Substitutions in an antibody Fv against CFEM8

The target is the CFEM domain of the effector CFEM8 from Marssonina brunnea f. sp. multigermtubi.

Target sequence: QSMDGIPTCALQCLAQAVVTGGCEASDQACQCGPAREAITAAATPCLLSACTDAADLATAASVGNGMCDKYKMGGDDAAPSPSVNTPAAAAPYPT

Starting heavy chain (HC) and light chain (LC), each numbered sequentially: VH: QVQLQESGPGLVKPSETLSLTCTVSGFSIRNRNLHWVRQAPGKGLEWLGVILGDGITIYNTPFTSRLTISVDTSKNQFSLKLSSVTAADTAVYYCARQPKYGFDHWGQGTLVTVSS VL: EIVLTQSPDFQSVTPKEKVTITCRASQSVSSFLHWYQQKPDQSPKLLIKHASTLHSGIPSRFSGSGSGTDFTLTINSLEAEDAATYYCQQSFSLPFTFGQGTKLEIK

All structures here are computer models, and all effects on binding are predicted from them rather than measured.

Problem: With the starting design as the reference, what does serine in place of HC Asp54 do?

Solution: The substitution is predicted to be deleterious, though with some doubt, and is not kept. HC Asp54, in CDR-H2, has no consistent contact with the target, and the variant cannot be placed reliably, so the contacts offer no explanation.

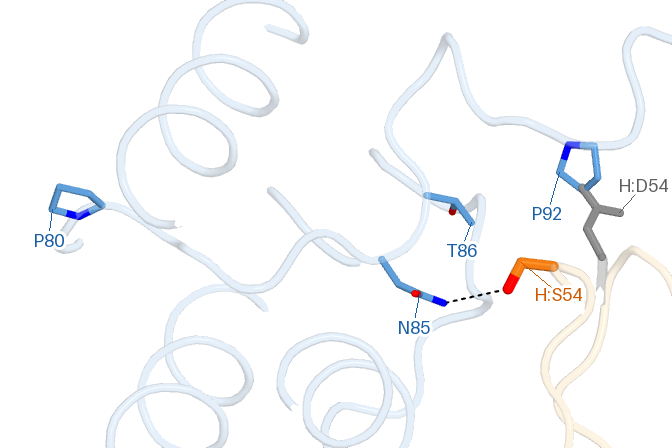
Serine in place of HC Asp54, with the old side chain gray, the new one orange, and target Pro80, Asn85, Thr86 and Pro92 blue. These views use one predicted model apiece and draw its polar contacts as dashes; the discussion ignores those that don't recur across predictions.

Problem: How does tyrosine in place of HC Arg32 fare?

Solution: It is predicted to be neutral, and the reference stands. The CDR-H1 arginine lies against target Glu24 and forms a salt bridge with it, whereas the uncharged tyrosine only grazes it. A new hydrogen bond from the HC Gly53 backbone to that glutamate may offset the loss.

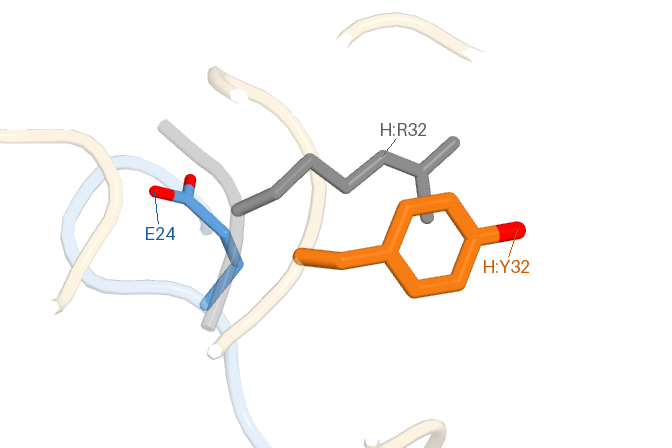
Tyrosine in place of HC Arg32, with target Glu24.

Problem: What follows from leucine in place of HC Ile56?

Solution: The modelled interface holds about level, so isoleucine stays. In CDR-H2, it rests against target Ala15, which the differently branched leucine hardly reaches. HC Lys100 also loses its packing against target Gly22, but the HC Arg32 backbone gains a hydrogen bond to target Glu24, perhaps evening things out.

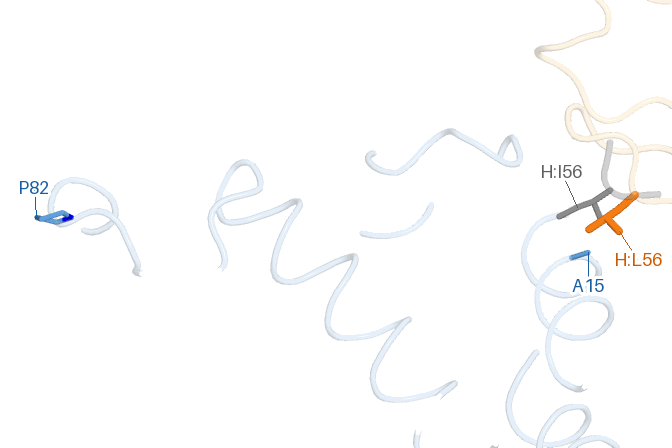
Leucine in place of HC Ile56, with target Ala15 and Pro82.

Problem: What happens with lysine in place of HC Arg32, aspartate in place of HC Asn33 and glycine in place of HC Lys100?

Solution: Together they are predicted to be neutral, and the reference is unchanged. HC position 32 loses its salt bridge to target Glu24, while HC Arg97 gains one. HC Asp33 trades the asparagine's hydrogen bond to the target Cys23 backbone for a bond from its own backbone to target Glu24, bringing like charges close. In CDR-H3, glycine scarcely meets target Gly22. Contacts with target Val19 thin out as others form with target Pro34 and Ala35, so gains and losses may cancel.

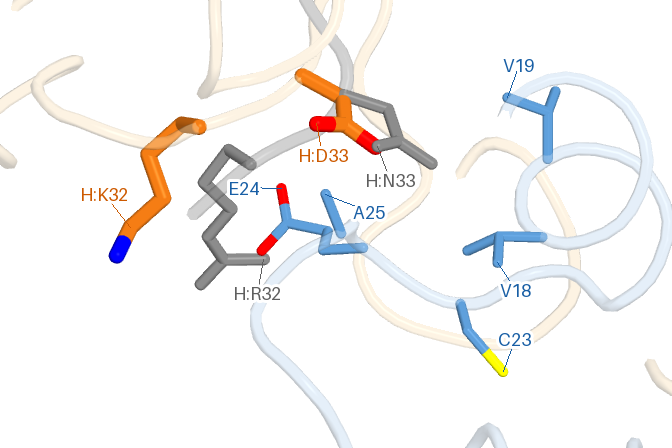
Aspartate in place of HC Asn33 and lysine in place of HC Arg32, with target Val18, Val19, Cys23, Glu24 and Ala25.

Problem: What is the effect of tryptophan in place of LC Leu94?

Solution: The variant is predicted to bind far more weakly and is dropped. The CDR-L3 leucine fits against Gln16 and Val19 on a target helix. With tryptophan, no dependable binding arrangement emerges, possibly because the large ring has too little room.

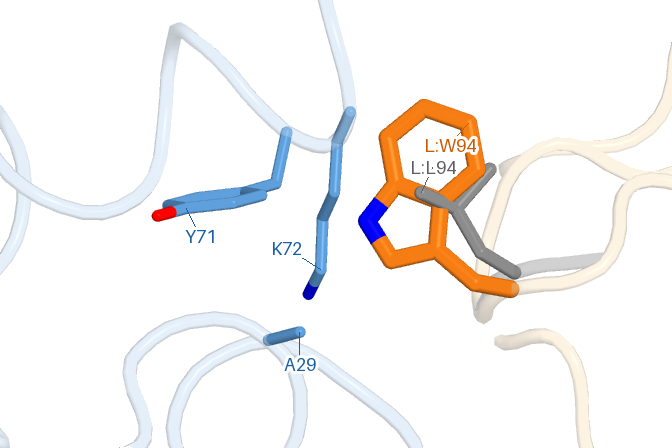
Tryptophan in place of LC Leu94, with the reference overlaid on the variant's pose and target Ala29, Tyr71 and Lys72 drawn.

Problem: How does a variant fare with tyrosine in place of HC Asn31, glutamine in place of HC Ile58 and histidine in place of HC Pro99?

Solution: The modelled interface deteriorates sharply, and none is kept. In the reference, HC Asn31 hydrogen-bonds to target Ser26, HC Ile58 lies against target Ala15 and Gln16, and HC Pro99 brushes target Gly22. The variant alters every heavy-chain CDR and its placement is uncertain, so no single substitution can be blamed.

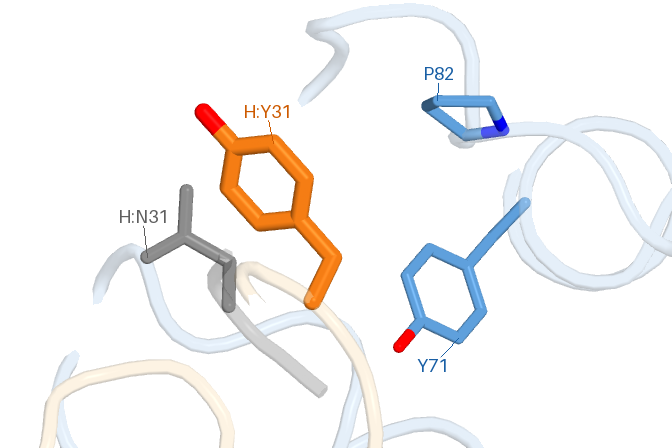
Tyrosine in place of HC Asn31, with the reference overlaid on the variant's pose and target Tyr71 and Pro82 drawn.

Problem: What does leucine in place of LC Phe96 do?

Solution: It is predicted to be strongly deleterious, so phenylalanine stays. The CDR-L3 ring sits against target Val19, and without it the model finds no convincing complex. Leucine is also hydrophobic, which suggests that the ring's size or flat shape matters.

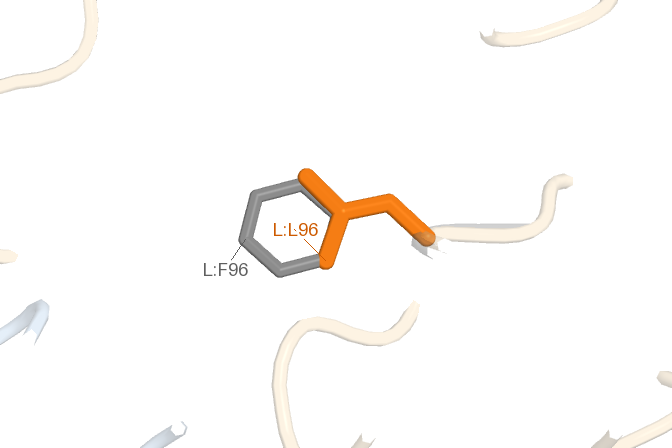
Leucine in place of LC Phe96, with the reference overlaid on the variant's pose and no target residue near enough to draw.

Problem: What comes of lysine in place of HC Arg32 on its own?

Solution: This variant is predicted to bind more tightly and becomes the reference. Lysine keeps both the packing and the salt bridge with target Glu24. Its smaller charged group may fit more easily, but the contacts themselves do not explain the gain.

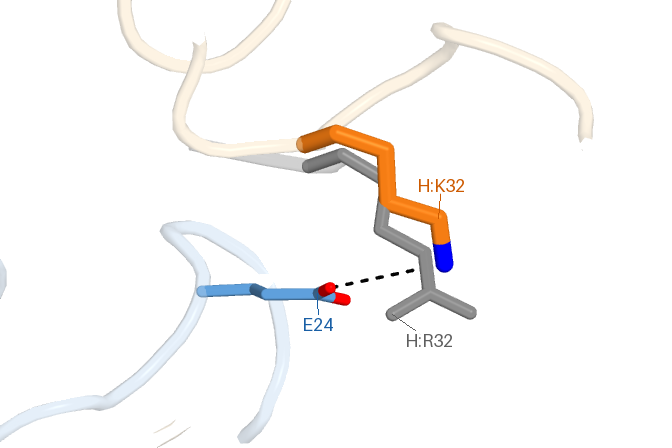
Lysine in place of HC Arg32, with target Glu24.

Problem: How does glycine in place of HC Ile58 affect the design?

Solution: The modelled interface deteriorates greatly, and the variant is set aside. The CDR-H2 isoleucine covers target Ala15 and Gln16, whereas the glycine variant has no trustworthy placement. Glycine removes the side chain and loosens the backbone, and either could be responsible.

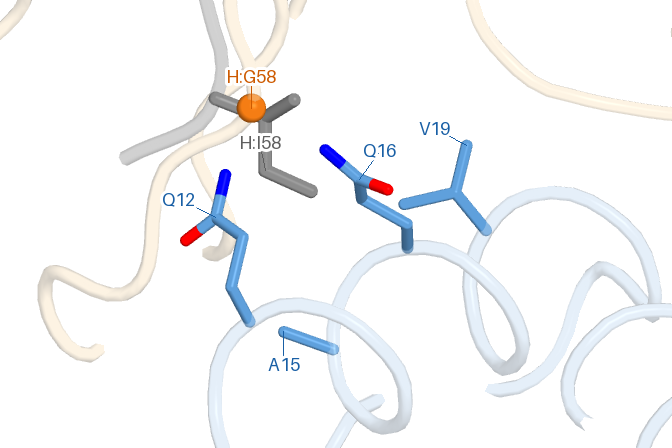
Glycine in place of HC Ile58, with target Gln12, Ala15, Gln16 and Val19.

Problem: What happens with glycine in place of HC Asn31, histidine in place of HC Tyr101 and lysine in place of LC Phe32?

Solution: The modelled interface improves greatly, and all three pass into the reference. HC Asn31 only skims the target's Glu24 to Ser26 loop, whereas the glycine backbone hydrogen-bonds to target Ala25 and Ser26. HC His101 lightly meets target Gly21 and Gly22, where tyrosine has no lasting contact. In CDR-L1, lysine hydrogen-bonds to the target Thr20 backbone, which a phenylalanine side chain cannot do. HC Asn33 also gains contacts with target Glu24 and Ala25, while HC Lys32 loses its salt bridge. Bonding to the target's backbone may explain the gain, but this variant cannot apportion the credit.

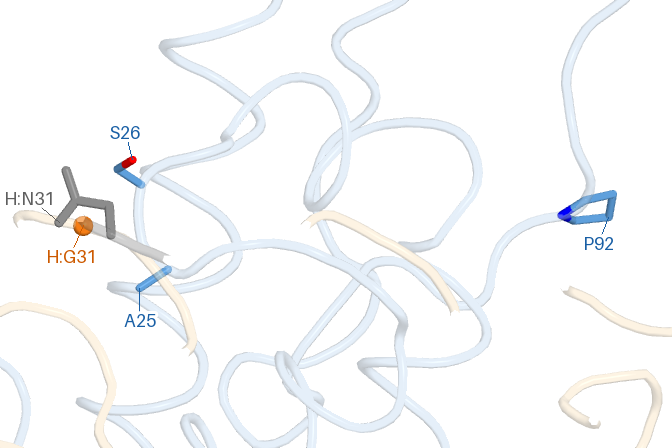
Glycine in place of HC Asn31, with target Ala25, Ser26 and Pro92.

Problem: What results from alanine in place of HC Thr57, arginine in place of HC Pro99 and glycine in place of HC Lys100?

Solution: Predicted binding is about the same, and the reference stands. HC position 57 bonds to target Gln12 through its backbone, so alanine can do likewise. The CDR-H3 positions make only glancing contact before and after. HC Gly31 loses its bonds to target Ser26, perhaps balanced by new packing from HC Arg30 and Leu52.

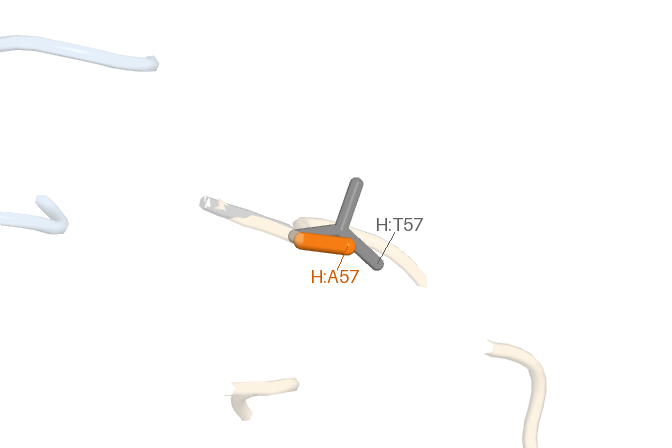
Alanine in place of HC Thr57, with the reference overlaid on the variant's pose and no target residue near enough to draw.

Problem: What does arginine in place of HC Pro99 do alone?

Solution: It is predicted to be neutral and is not adopted. Proline brushes target Gly22 to Glu24, and arginine finds no steady partner despite the nearby negative charge. HC Ile56 gains packing against target Asn85, while HC Gly31 loses its hydrogen bonds, hinting that those are dispensable.

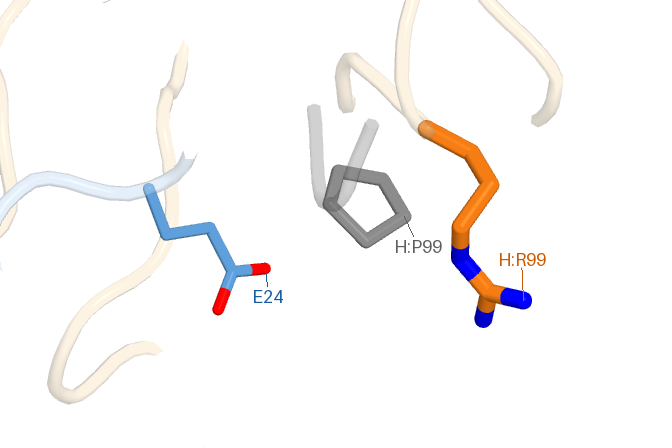
Arginine in place of HC Pro99, with target Glu24.

Problem: What follows from asparagine in place of HC Gly31, restoring the starting residue?

Solution: The reversal is predicted to be neutral, and glycine stays. Packing against target Ser26 replaces the backbone bonds, and HC Lys32 regains its salt bridge to target Glu24. The earlier large gain therefore probably owes more to HC His101, LC Lys32 or both.

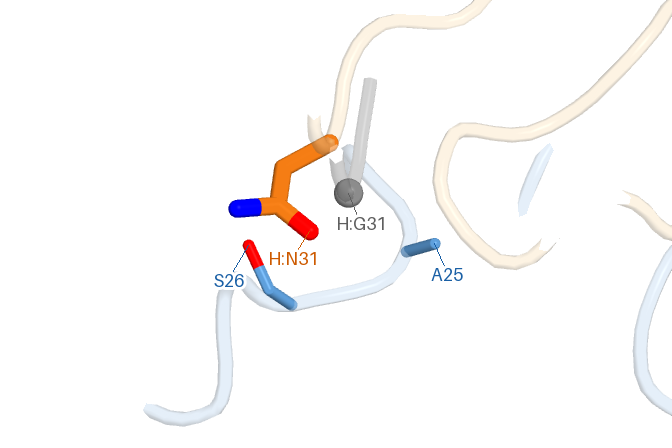
Asparagine in place of HC Gly31, with target Ala25 and Ser26.

Problem: How does tyrosine in place of HC Gly31 fare?

Solution: The variant is predicted to bind about as tightly as the reference, which is retained. Tyrosine also trades the backbone bonds for packing against target Ser26, and the HC Lys32 salt bridge returns. This position seems to accept very different sizes.

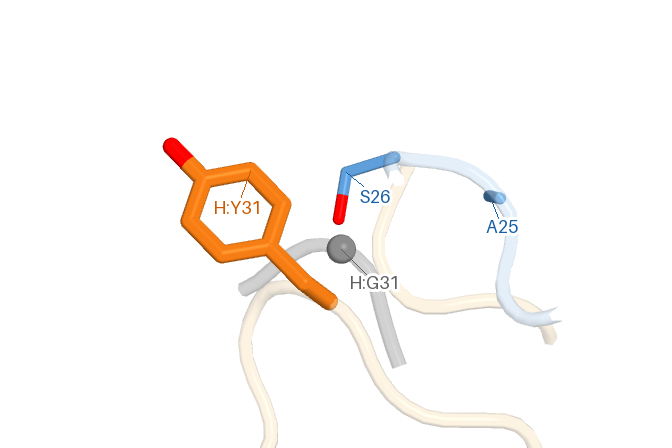
Tyrosine in place of HC Gly31, with target Ala25 and Ser26.

Problem: What happens with tyrosine in place of HC Lys100, leucine in place of LC Ser91 and serine in place of LC Leu94?

Solution: The combination is predicted to be strongly deleterious and is discarded. HC Tyr100 engages target Gly22, Asp27, Cys30 and Thr86, well beyond the lysine's light touch, and LC position 91 goes from grazing target Thr20 to a backbone bond with it. However, LC Ser94 holds target Gln16 without the leucine's packing against target Thr20, and HC Leu52 loses its packing against target Val19. Lost cover on the helix may outweigh the new contacts, though no substitution is isolated.

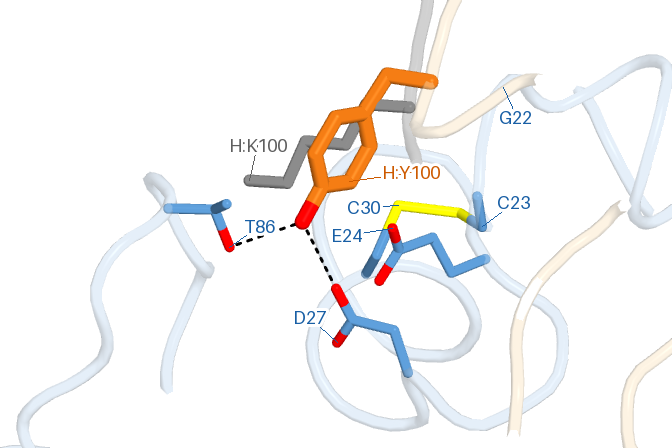
Tyrosine in place of HC Lys100, with target Gly22, Cys23, Glu24, Asp27, Cys30 and Thr86.

Problem: What is the effect of tryptophan in place of HC Gln98?

Solution: Predicted binding hardly changes, and glutamine stays. Its hydrogen bond from CDR-H3 to the target Val19 backbone gives way to faint contact with target Gly22 and Glu24. New contacts from HC Ser28, Arg30 and Asn33 may compensate.

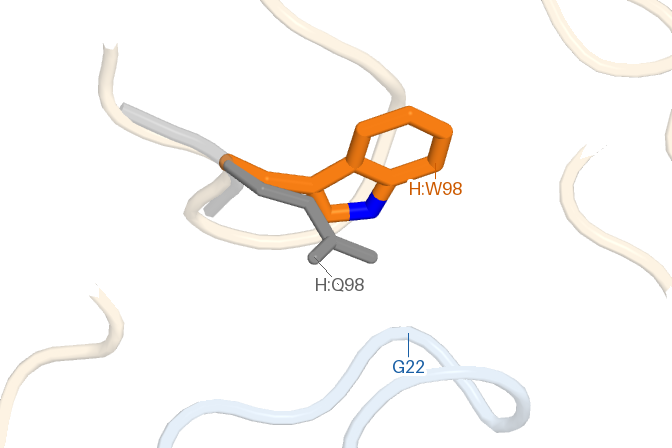
Tryptophan in place of HC Gln98, with the reference overlaid on the variant's pose and target Gly22 drawn.

Problem: What comes of lysine in place of HC Gly31, tyrosine in place of HC Asn33 and histidine in place of LC Ser91?

Solution: The variant is predicted to bind more weakly and is not kept. HC Lys31 lacks the glycine's backbone bonds. HC Tyr33 bonds to the target backbone at Val18 and Cys23 instead of Cys23 and Ala25, and packs more widely. LC His91 engages target Val19 and Thr20, where serine only skims the latter. Meanwhile HC Leu52 loses packing against target Ala25, and LC Leu94 against target Thr20. The larger residues may displace useful neighbors, but their effects cannot be separated.

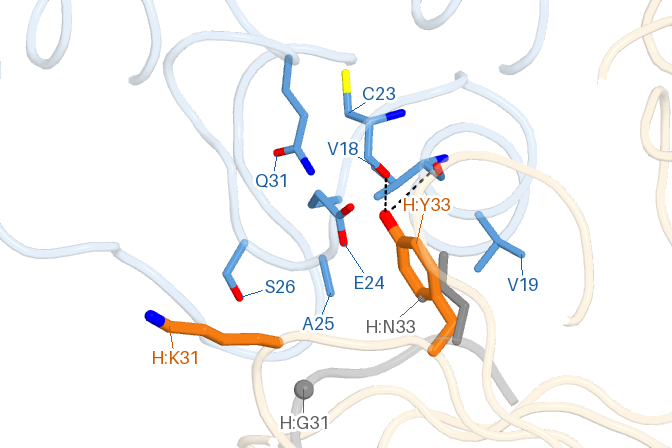
Tyrosine in place of HC Asn33 and lysine in place of HC Gly31, with target Val18, Val19, Cys23 to Ser26 and Gln31.

Problem: What does leucine in place of HC Ile58 do?

Solution: The modelled interface improves slightly, making this variant the reference. Leucine keeps the packing against target Ala15 and Gln16 and extends it to target Gln12. Branching farther from the backbone may let it follow this face of the helix a little better.

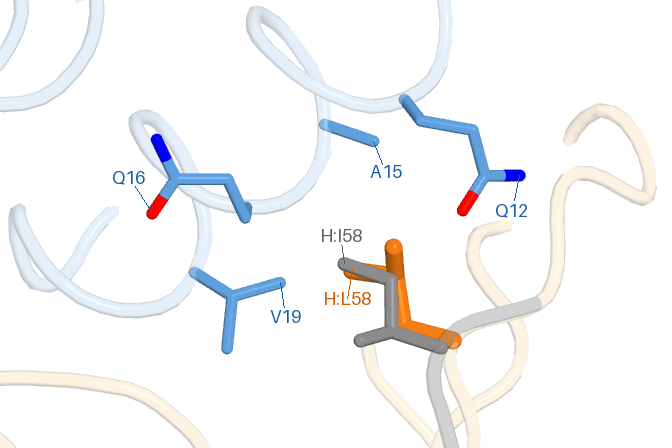
Leucine in place of HC Ile58, with target Gln12, Ala15, Gln16 and Val19.

The best design overall carries HC Gly31, Lys32, Leu58 and His101 together with LC Lys32. It is predicted to bind far more tightly than the starting design, and its interface is modelled with confidence.

Final sequences: VH: QVQLQESGPGLVKPSETLSLTCTVSGFSIRGKNLHWVRQAPGKGLEWLGVILGDGITLYNTPFTSRLTISVDTSKNQFSLKLSSVTAADTAVYYCARQPKHGFDHWGQGTLVTVSS VL: EIVLTQSPDFQSVTPKEKVTITCRASQSVSSKLHWYQQKPDQSPKLLIKHASTLHSGIPSRFSGSGSGTDFTLTINSLEAEDAATYYCQQSFSLPFTFGQGTKLEIK

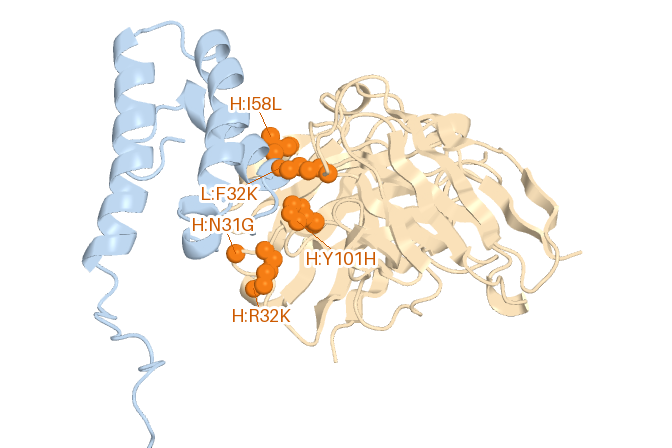
The whole final complex, with the target pale blue, the binder pale orange and the side chains that differ from the start as orange spheres.

The predictions favor well-fitted hydrophobic side chains along the target helix from Gln12 to Thr20. That means leucine, narrowly ahead of isoleucine, at HC position 58, leucine at LC position 94 and phenylalanine at LC position 96. HC Leu52 shares this surface but is never varied.

Along the target's Thr20 to Ser26 stretch, they favor polar partners, largely for the backbone. HC Asn33 and LC Lys32 supply such bonds, although the benefit of LC Lys32 cannot be separated from that of HC His101. Beside target Glu24, lysine is preferred at HC position 32, even though its salt bridge comes and goes. HC positions 31, 56, 98 and 99 tolerate the single substitutions tried.

The predictions argue against glycine at HC position 58, tryptophan at LC position 94, leucine at LC position 96 and, less surely, serine at HC position 54. They also suggest avoiding combinations that add contacts while giving up the packing of both HC Leu52 and LC Leu94 on some of their target partners.